The target is a Rap1a/Tai family immunity protein from Thiomonas, or possibly one domain of it. Its site combines helical surface with neighboring loops, and the binder, an 87-residue minibinder, meets it with its second and third helices.

Target sequence: MNILQRWRAIGGQKMGSKKLSFLFCITFFFFFFVNKSAQADSHELTTTNMYYTLKNINDLSYSFWQGYVEGVAETSPIYCPPAGNTVGQNVQIVVNWLGSHPKVWIMPPSIAASLALNDAYPCKNK

Starting binder sequence: SELRRKIEEAREKMKETRERIMRNVGKDKEKVRRDLAKLLKLHKELNELLQEAKDKGVLTEEEVKEMAGYESPQLEAFLPIVLARMQ

Co-folded model of the target and the binder:
């Protein structure tokens, strides 16, 4: 059962559209605010946290770091992957590279991810 | 002392590379791209040298943290400026 089916079964009973919309906004705001606060306090932007989080797909911060890696991959001028490259492949490149370079985890995660991605698919020199 | 020399050499090469990037941004996109890759690799090399210096007792853990704490934010601030100007 997907989230929409569960919501329809629960939320379709007794609520007017004004209260349902207001409750949705409040719950969305609370969810977003709570998650942002928790990440700001407990999830420092460190290469160590990037590595250990991305090794565990069940980690609560996994999708944050996946998006972080993808953002680096999409904006890096020094990363030239082949057509059809995926977010999952970018994550695997970063995890594998970090696992083989523990001495440099003091580097910021943006720089470490850029180096890892460049190592896998550097751009051609012309 | 040899390790200290290599650390200073890496820092100087990074400075030269940043200056060269700024001279070429907006003028030679391919040279800027190559120098960006070089700059990141030099930063990795610097951090490898700092770790080796700590392991060999040439630098204390506090000295390593202090130098890394200076160089990394400089590089993090530099990259978005270059990326914005490359567009």

The target's helices contribute T75, W97, S110, I111, S114, L115 and N118 to the site, and its loops contribute S76, P77, I78, H101, K103, V104, I106, M107, P108 and N125. All structures and outcomes here are computed rather than measured, with each change judged by its effect on a predicted interface. Every substitution is in the binder, and each mutant is built on and compared with the baseline, the best design so far.

What does N47I+E48Y+Q51N+L75I do to the starting design?

Result: Predicted affinity rises, and this mutant becomes the baseline. On binder helix 2, I47 keeps the asparagine's contacts with target I106 and M107 and adds V104, a nonpolar patch that plausibly suits isoleucine. Y48 reaches target K103 as well as V104, while N51 gains a hydrogen bond to the K103 backbone. On helix 3, I75 meets target I111 as leucine did. Elsewhere, binder D55 forms a salt bridge with target K103, and binder K44 loses target M107. No one substitution can be given the credit.

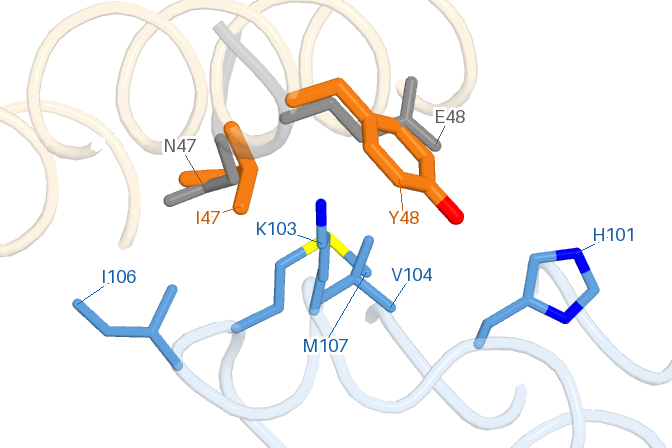
N47I and E48Y are shown by target H101, K103, V104, I106 and M107, with old side chains gray, new ones orange and target residues blue. Each close-up shows one of several predicted models, with close polar atoms joined by dashes; the text counts only contacts that most of the models share.

How does M86K, near the end of helix 3, affect the complex?

Result: It is predicted to destabilize the complex greatly. Methionine rests against target P77, whereas lysine finds no lasting partner. The binder shifts, bringing its L36 to target P77 and I78 while its R33 loses both, along with C123. A charged tip is probably a poor replacement for nonpolar cover over the proline ring.

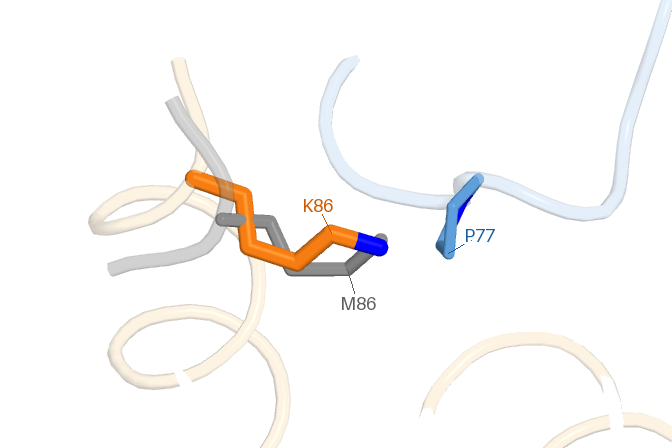
M86K is shown by target P77, with the old binder superimposed on the new pose.

What happens with A68L, on helix 3?

Result: Predicted affinity falls steeply. Leucine still touches target I106, as alanine does, but the binder moves, losing the contact between its K44 and target L115 and the salt bridge between its D55 and target K103. The likely explanation is that there is room here only for a small side chain.

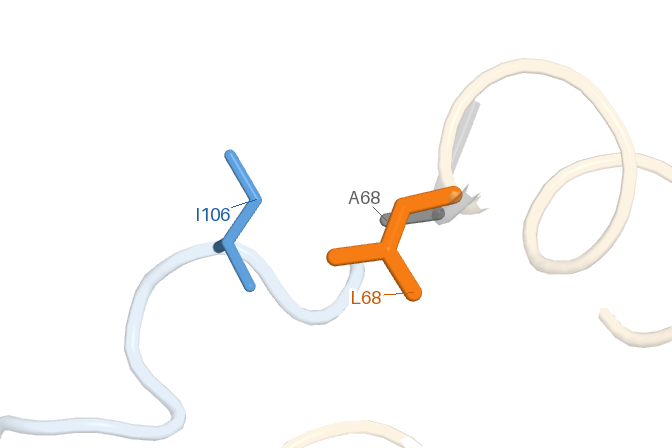
A68L is shown beside target I106.

What is the effect of L83Y, also on helix 3?

Result: The substitution is predicted to boost binding, and Y83 joins the baseline. Both leucine and tyrosine lie against target P77, so no new partner explains the gain. Aromatic rings often stack well on proline, and tyrosine may simply fit this one better.

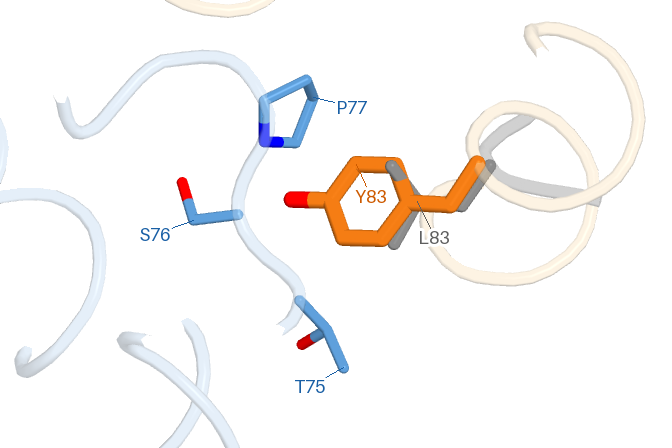
L83Y is shown with target T75, S76 and P77.

How does Y83W fare at the same position?

Result: Predicted affinity decreases, so tyrosine stays. Tryptophan keeps target P77 and also reaches T75, yet the added contact brings no benefit. Its larger ring system may sit less comfortably against the loop, which suggests that size and shape matter as well as aromatic character.

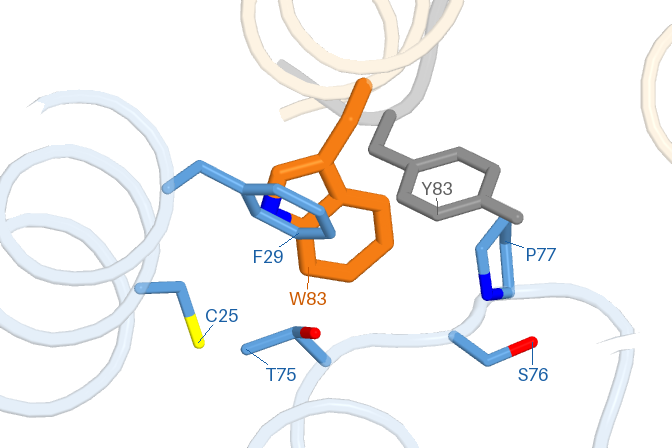
Y83W is shown with target C25, F29, T75, S76 and P77.

What follows from K41R+K65Y+E76L+Y83P?

Result: This combination is predicted to destabilize the complex severely, and the binder can no longer be placed reliably. In the baseline, binder K41 only grazes target L115 and N118, and K65 grazes target I106. Binder E76 lies against target P108 and I111 and hydrogen-bonds to S110, a bond leucine cannot make. Proline at 83 removes the ring facing target P77 and may distort helix 3. Any of these changes could contribute.

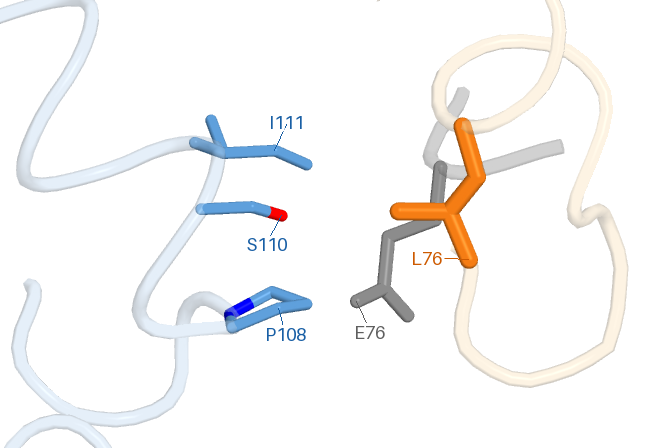
E76L is shown by target P108, S110 and I111, with the mutant overlaid on the baseline pose.

What does L40A, on helix 2, do?

Result: Predicted affinity drops sharply, and no dependable binding arrangement emerges. The baseline leucine nestles against target L115. Alanine is probably too short to fill that space, and because it is the only substitution, the loss points to L40 as an important hydrophobic support.

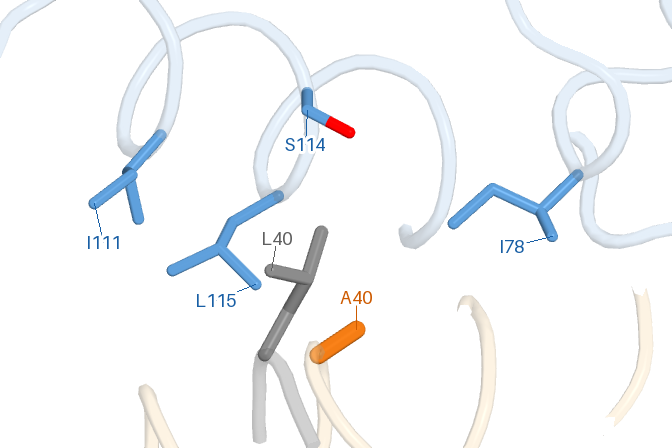
L40A is shown with target I78, I111, S114 and L115.

How does the complex respond to D55T, on helix 2?

Result: Predicted affinity is essentially unchanged, and the baseline stands. Despite its earlier salt bridge, binder D55 only brushes target K103 in the current baseline, and threonine makes no consistent contact. The hydrogen bond from binder E76 to target S110 also disappears. Neither interaction seems essential.

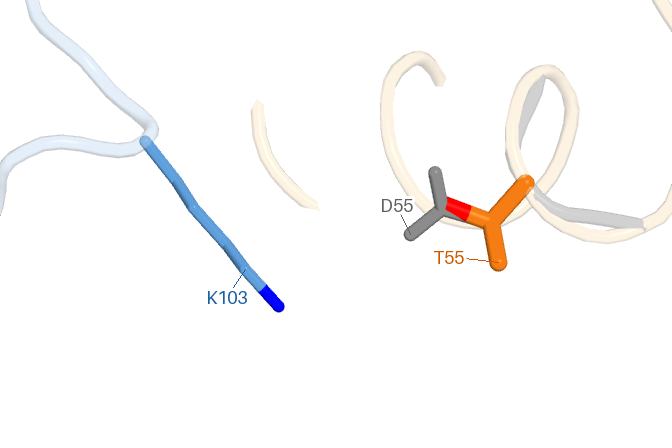
D55T is shown near target K103.

What is the outcome of E30F+L40F+V64F+A68I?

Result: The set is predicted to diminish binding greatly. F30 adds target K126 to its N125 contact, and F40 spreads from target L115 to I78 and S114. F64 loses valine's faint touch on target I106, while I68 stays against that residue. Binder K44 regains target M107, but binder I47 loses target V104, and the hydrogen bonds from binder N51 to target K103 and binder E76 to target S110 vanish. Crowding is a plausible cause, consistent with A68L, although no substitution is isolated here.

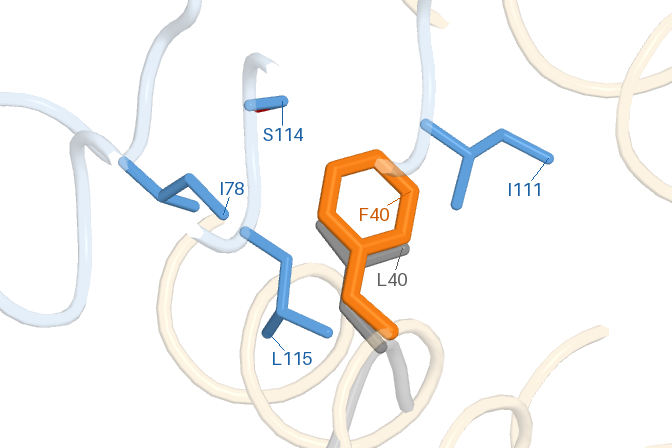
L40F is shown with target I78, I111, S114 and L115.

What comes of R34F+K44M+Y48H+I75L?

Result: Predicted affinity holds about level, and nothing is carried forward. Position 34 remains at the fringe of target N125. M44 keeps target W97 and L115 and adds M107, while H48 keeps target V104 but loses K103. L75 meets target I111 just as isoleucine does. These positions appear tolerant, though small gains and losses could be cancelling.

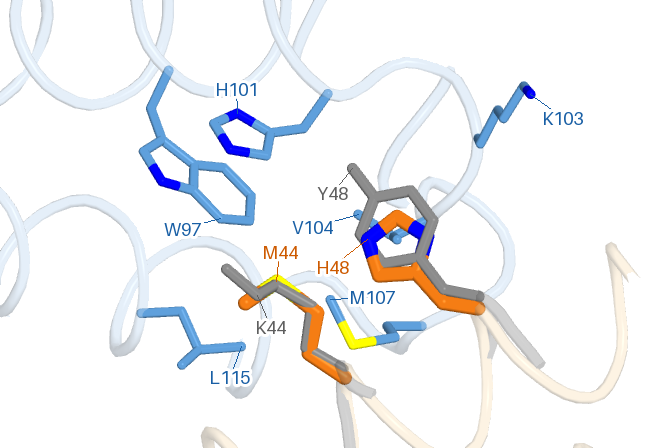
K44M and Y48H are shown with target W97, H101, K103, V104, M107 and L115.

How does E30R+R33L+L40W+E76A compare with the baseline?

Result: Predicted affinity decreases drastically, leaving the binder's position uncertain. The substitutions reverse the charge beside target N125 and remove the side chains that hydrogen-bond to the target P77 backbone (binder R33) and to target S110 (binder E76). They also put a very bulky tryptophan where leucine meets target L115. Overfilling that spot is a reasonable suspicion, but this mutant cannot establish it.

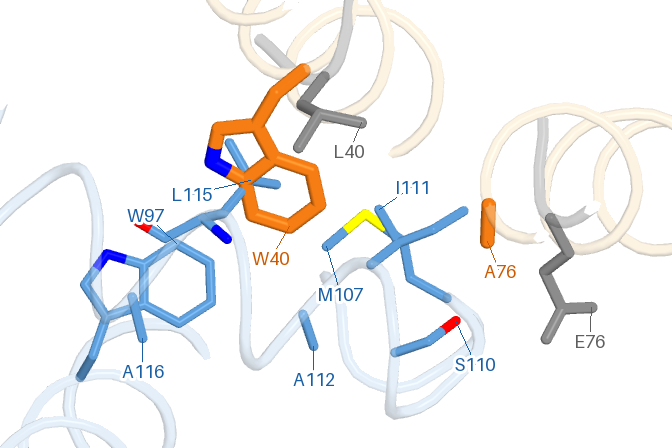
L40W and E76A are shown by target W97, M107, S110, I111, A112, L115 and A116, with the mutant overlaid on the baseline pose.

What does E30F, on helix 2, do by itself?

Result: It is predicted to leave binding much the same, and E30 is retained. Phenylalanine touches target N125 as glutamate does, and this polar edge of the site seems to offer a ring no advantage. E30F alone therefore does not account for the decline with E30F+L40F+V64F+A68I.

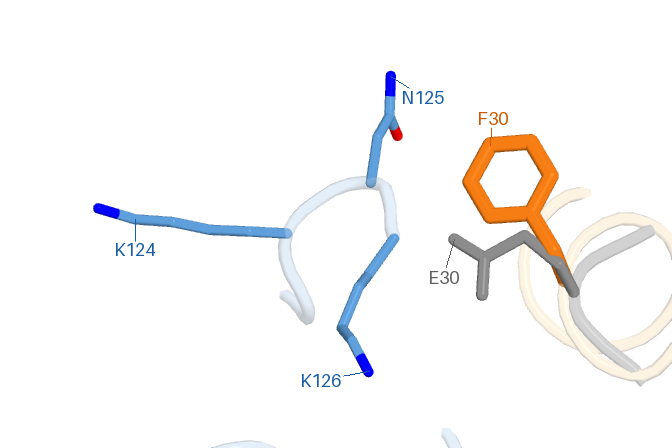
E30F is shown with target K124, N125 and K126.

What happens with I47R, on helix 2?

Result: Arginine is predicted to destabilize the complex strongly, and no trustworthy placement is found. Isoleucine sits among target V104, I106 and M107, which offer nothing to balance a positive charge, and target K103 nearby is itself positive. The starting design accommodates a small, neutral asparagine here, so charge and length are likelier problems than polarity alone.

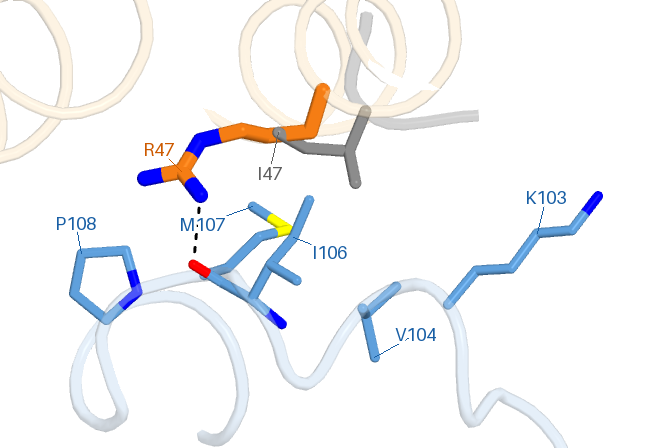
I47R is shown with target K103, V104, I106, M107 and P108.

What is the effect of K44I+Y48E+K65Y+Y83M?

Result: Predicted affinity falls a long way, with no reliable model of the complex. The mutant gives up the tyrosine against target K103 and V104 and the one against target P77. It also puts a branched side chain where binder K44 meets target W97 and L115, and a ring at the margin of target I106. Losing Y83 may contribute, but the effects cannot be separated.

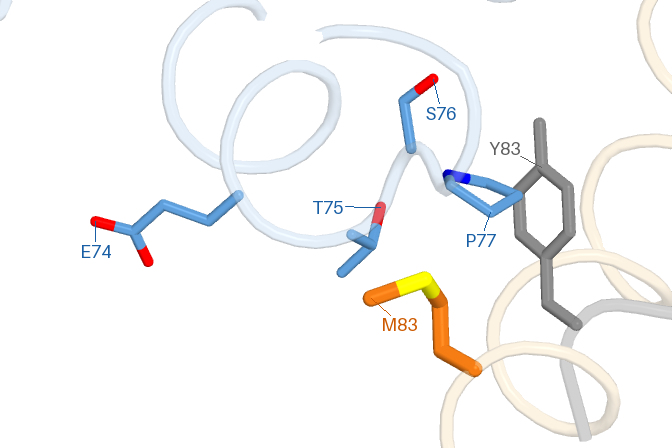
Y83M is shown with target E74, T75, S76 and P77.

How does E30R fare on its own?

Result: Predicted affinity hardly moves, so the baseline is kept. Arginine trades target N125 for K126, and binder R33 gains a hydrogen bond to the K126 backbone. With acidic, aromatic and basic residues performing alike, position 30 seems to matter little.

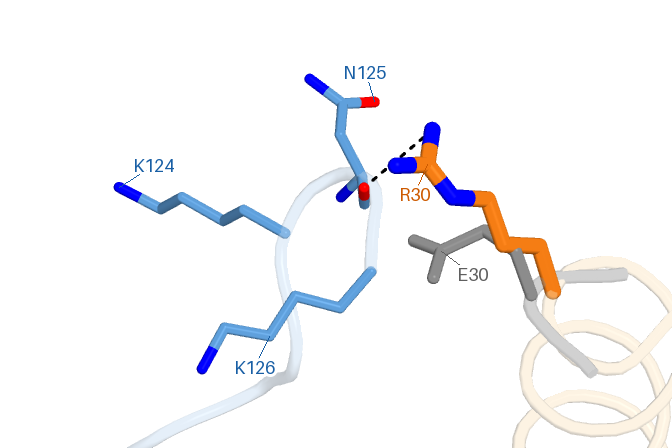
E30R is shown with target K124, N125 and K126.

What does I47L do to the complex?

Result: It is predicted neither to stabilize nor to destabilize the complex appreciably, and I47 remains. Leucine keeps target V104, I106 and M107. Binder Y48 picks up target H101, while binder E76 loses target I111 and its hydrogen bond to S110. Together with I47R, this suggests that a medium-sized nonpolar side chain matters more than its exact branching.

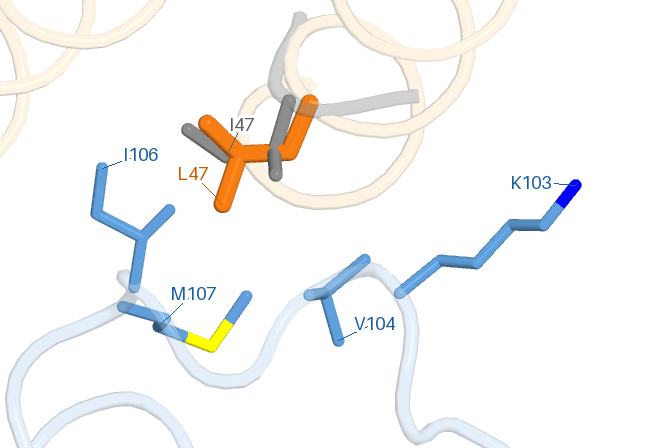
I47L is shown with target K103, V104, I106 and M107.

What follows from H43L+Y48E+Y83L+A84P?

Result: Together these are predicted to diminish binding substantially. L43 keeps target I111 but exchanges M107 for L115, and E48 forms a salt bridge with target K103 while losing V104. L83 still touches target P77, and P84, like alanine, has no regular partner. The binder shifts, with its I47 reaching target K103 and its L50 and V64 meeting target I106. Meanwhile, binder R33 loses its hydrogen bond to target P77, binder A37 leaves target I78 and binder L40 leaves target L115. Y83L undoes an earlier gain and proline may disturb helix 3, though the blame cannot be assigned.

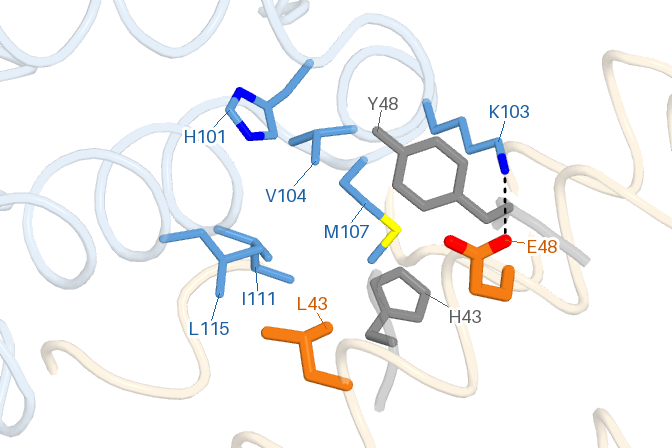
H43L and Y48E are shown with target H101, K103, V104, M107, I111 and L115.

How does K44E, on helix 2, affect binding?

Result: Predicted affinity stays about where it is, and K44 is kept. Glutamate remains against target W97 but loses L115, which binder K41 now contacts. That neighbor may compensate, and the sign of the charge at 44 appears unimportant.

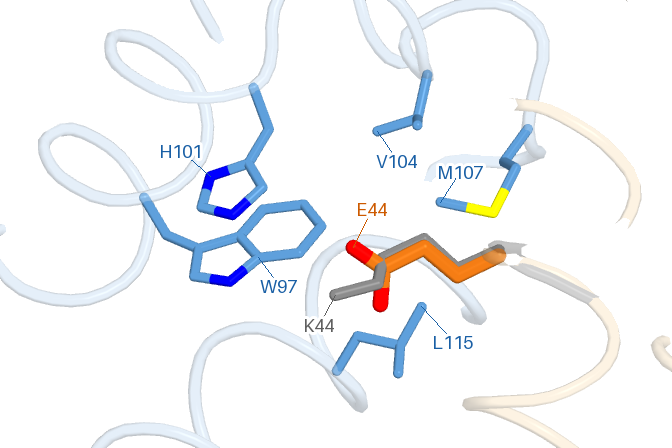
K44E is shown with target W97, H101, V104, M107 and L115.

What is the outcome of R33V, on helix 2?

Result: No appreciable change in binding is predicted, and the baseline stands. Arginine lies along target P77 and I78 and hydrogen-bonds to the P77 backbone, whereas valine only skims those residues, C123 and N125. The contacts do not explain why this costs so little, but the hydrogen bond appears dispensable.

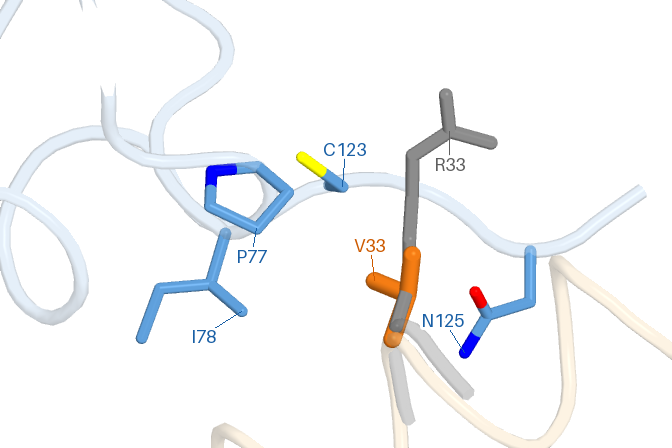
R33V is shown with target P77, I78, C123 and N125.

The best design overall carries N47I+E48Y+Q51N+L75I+L83Y. Its interface is modelled with confidence, and its predicted affinity is far higher than that of the starting design.

Final binder sequence: SELRRKIEEAREKMKETRERIMRNVGKDKEKVRRDLAKLLKLHKELIYLLNEAKDKGVLTEEEVKEMAGYESPQIEAFLPIVYARMQ

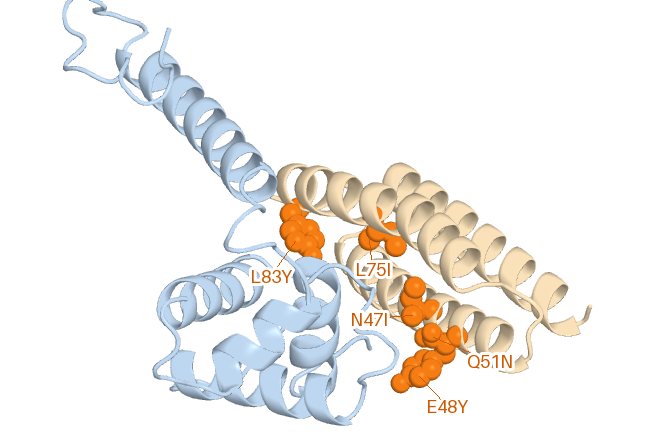
The whole final complex is shown with the target pale blue, the binder pale orange and side chains that differ from the start as orange spheres.

Against this target, the predictions favor well-fitted, mostly nonpolar contacts. On binder helix 2, they favor leucine at 40 against target L115, and isoleucine or leucine at 47 against target V104, I106 and M107. On helix 3, they favor a small alanine at 68 beside target I106, with tyrosine at 83 and methionine at 86 over target P77. Binder Y48 and N51 by target K103, and I75 against target I111, belong to a favorable combination but are not tested singly. Binder positions 30, 33, 44 and 55 tolerate different chemistry.

The predictions argue against shrinking binder L40, enlarging A68, putting a positive charge at 47 or 86, and moving to tryptophan at 83. Aromatic residues at 40 and prolines in helix 3 are also suspect, although they appear only alongside other substitutions. Extra contacts alone do not raise predicted affinity, and the favored side chains are those whose size and chemistry match the target surface they face.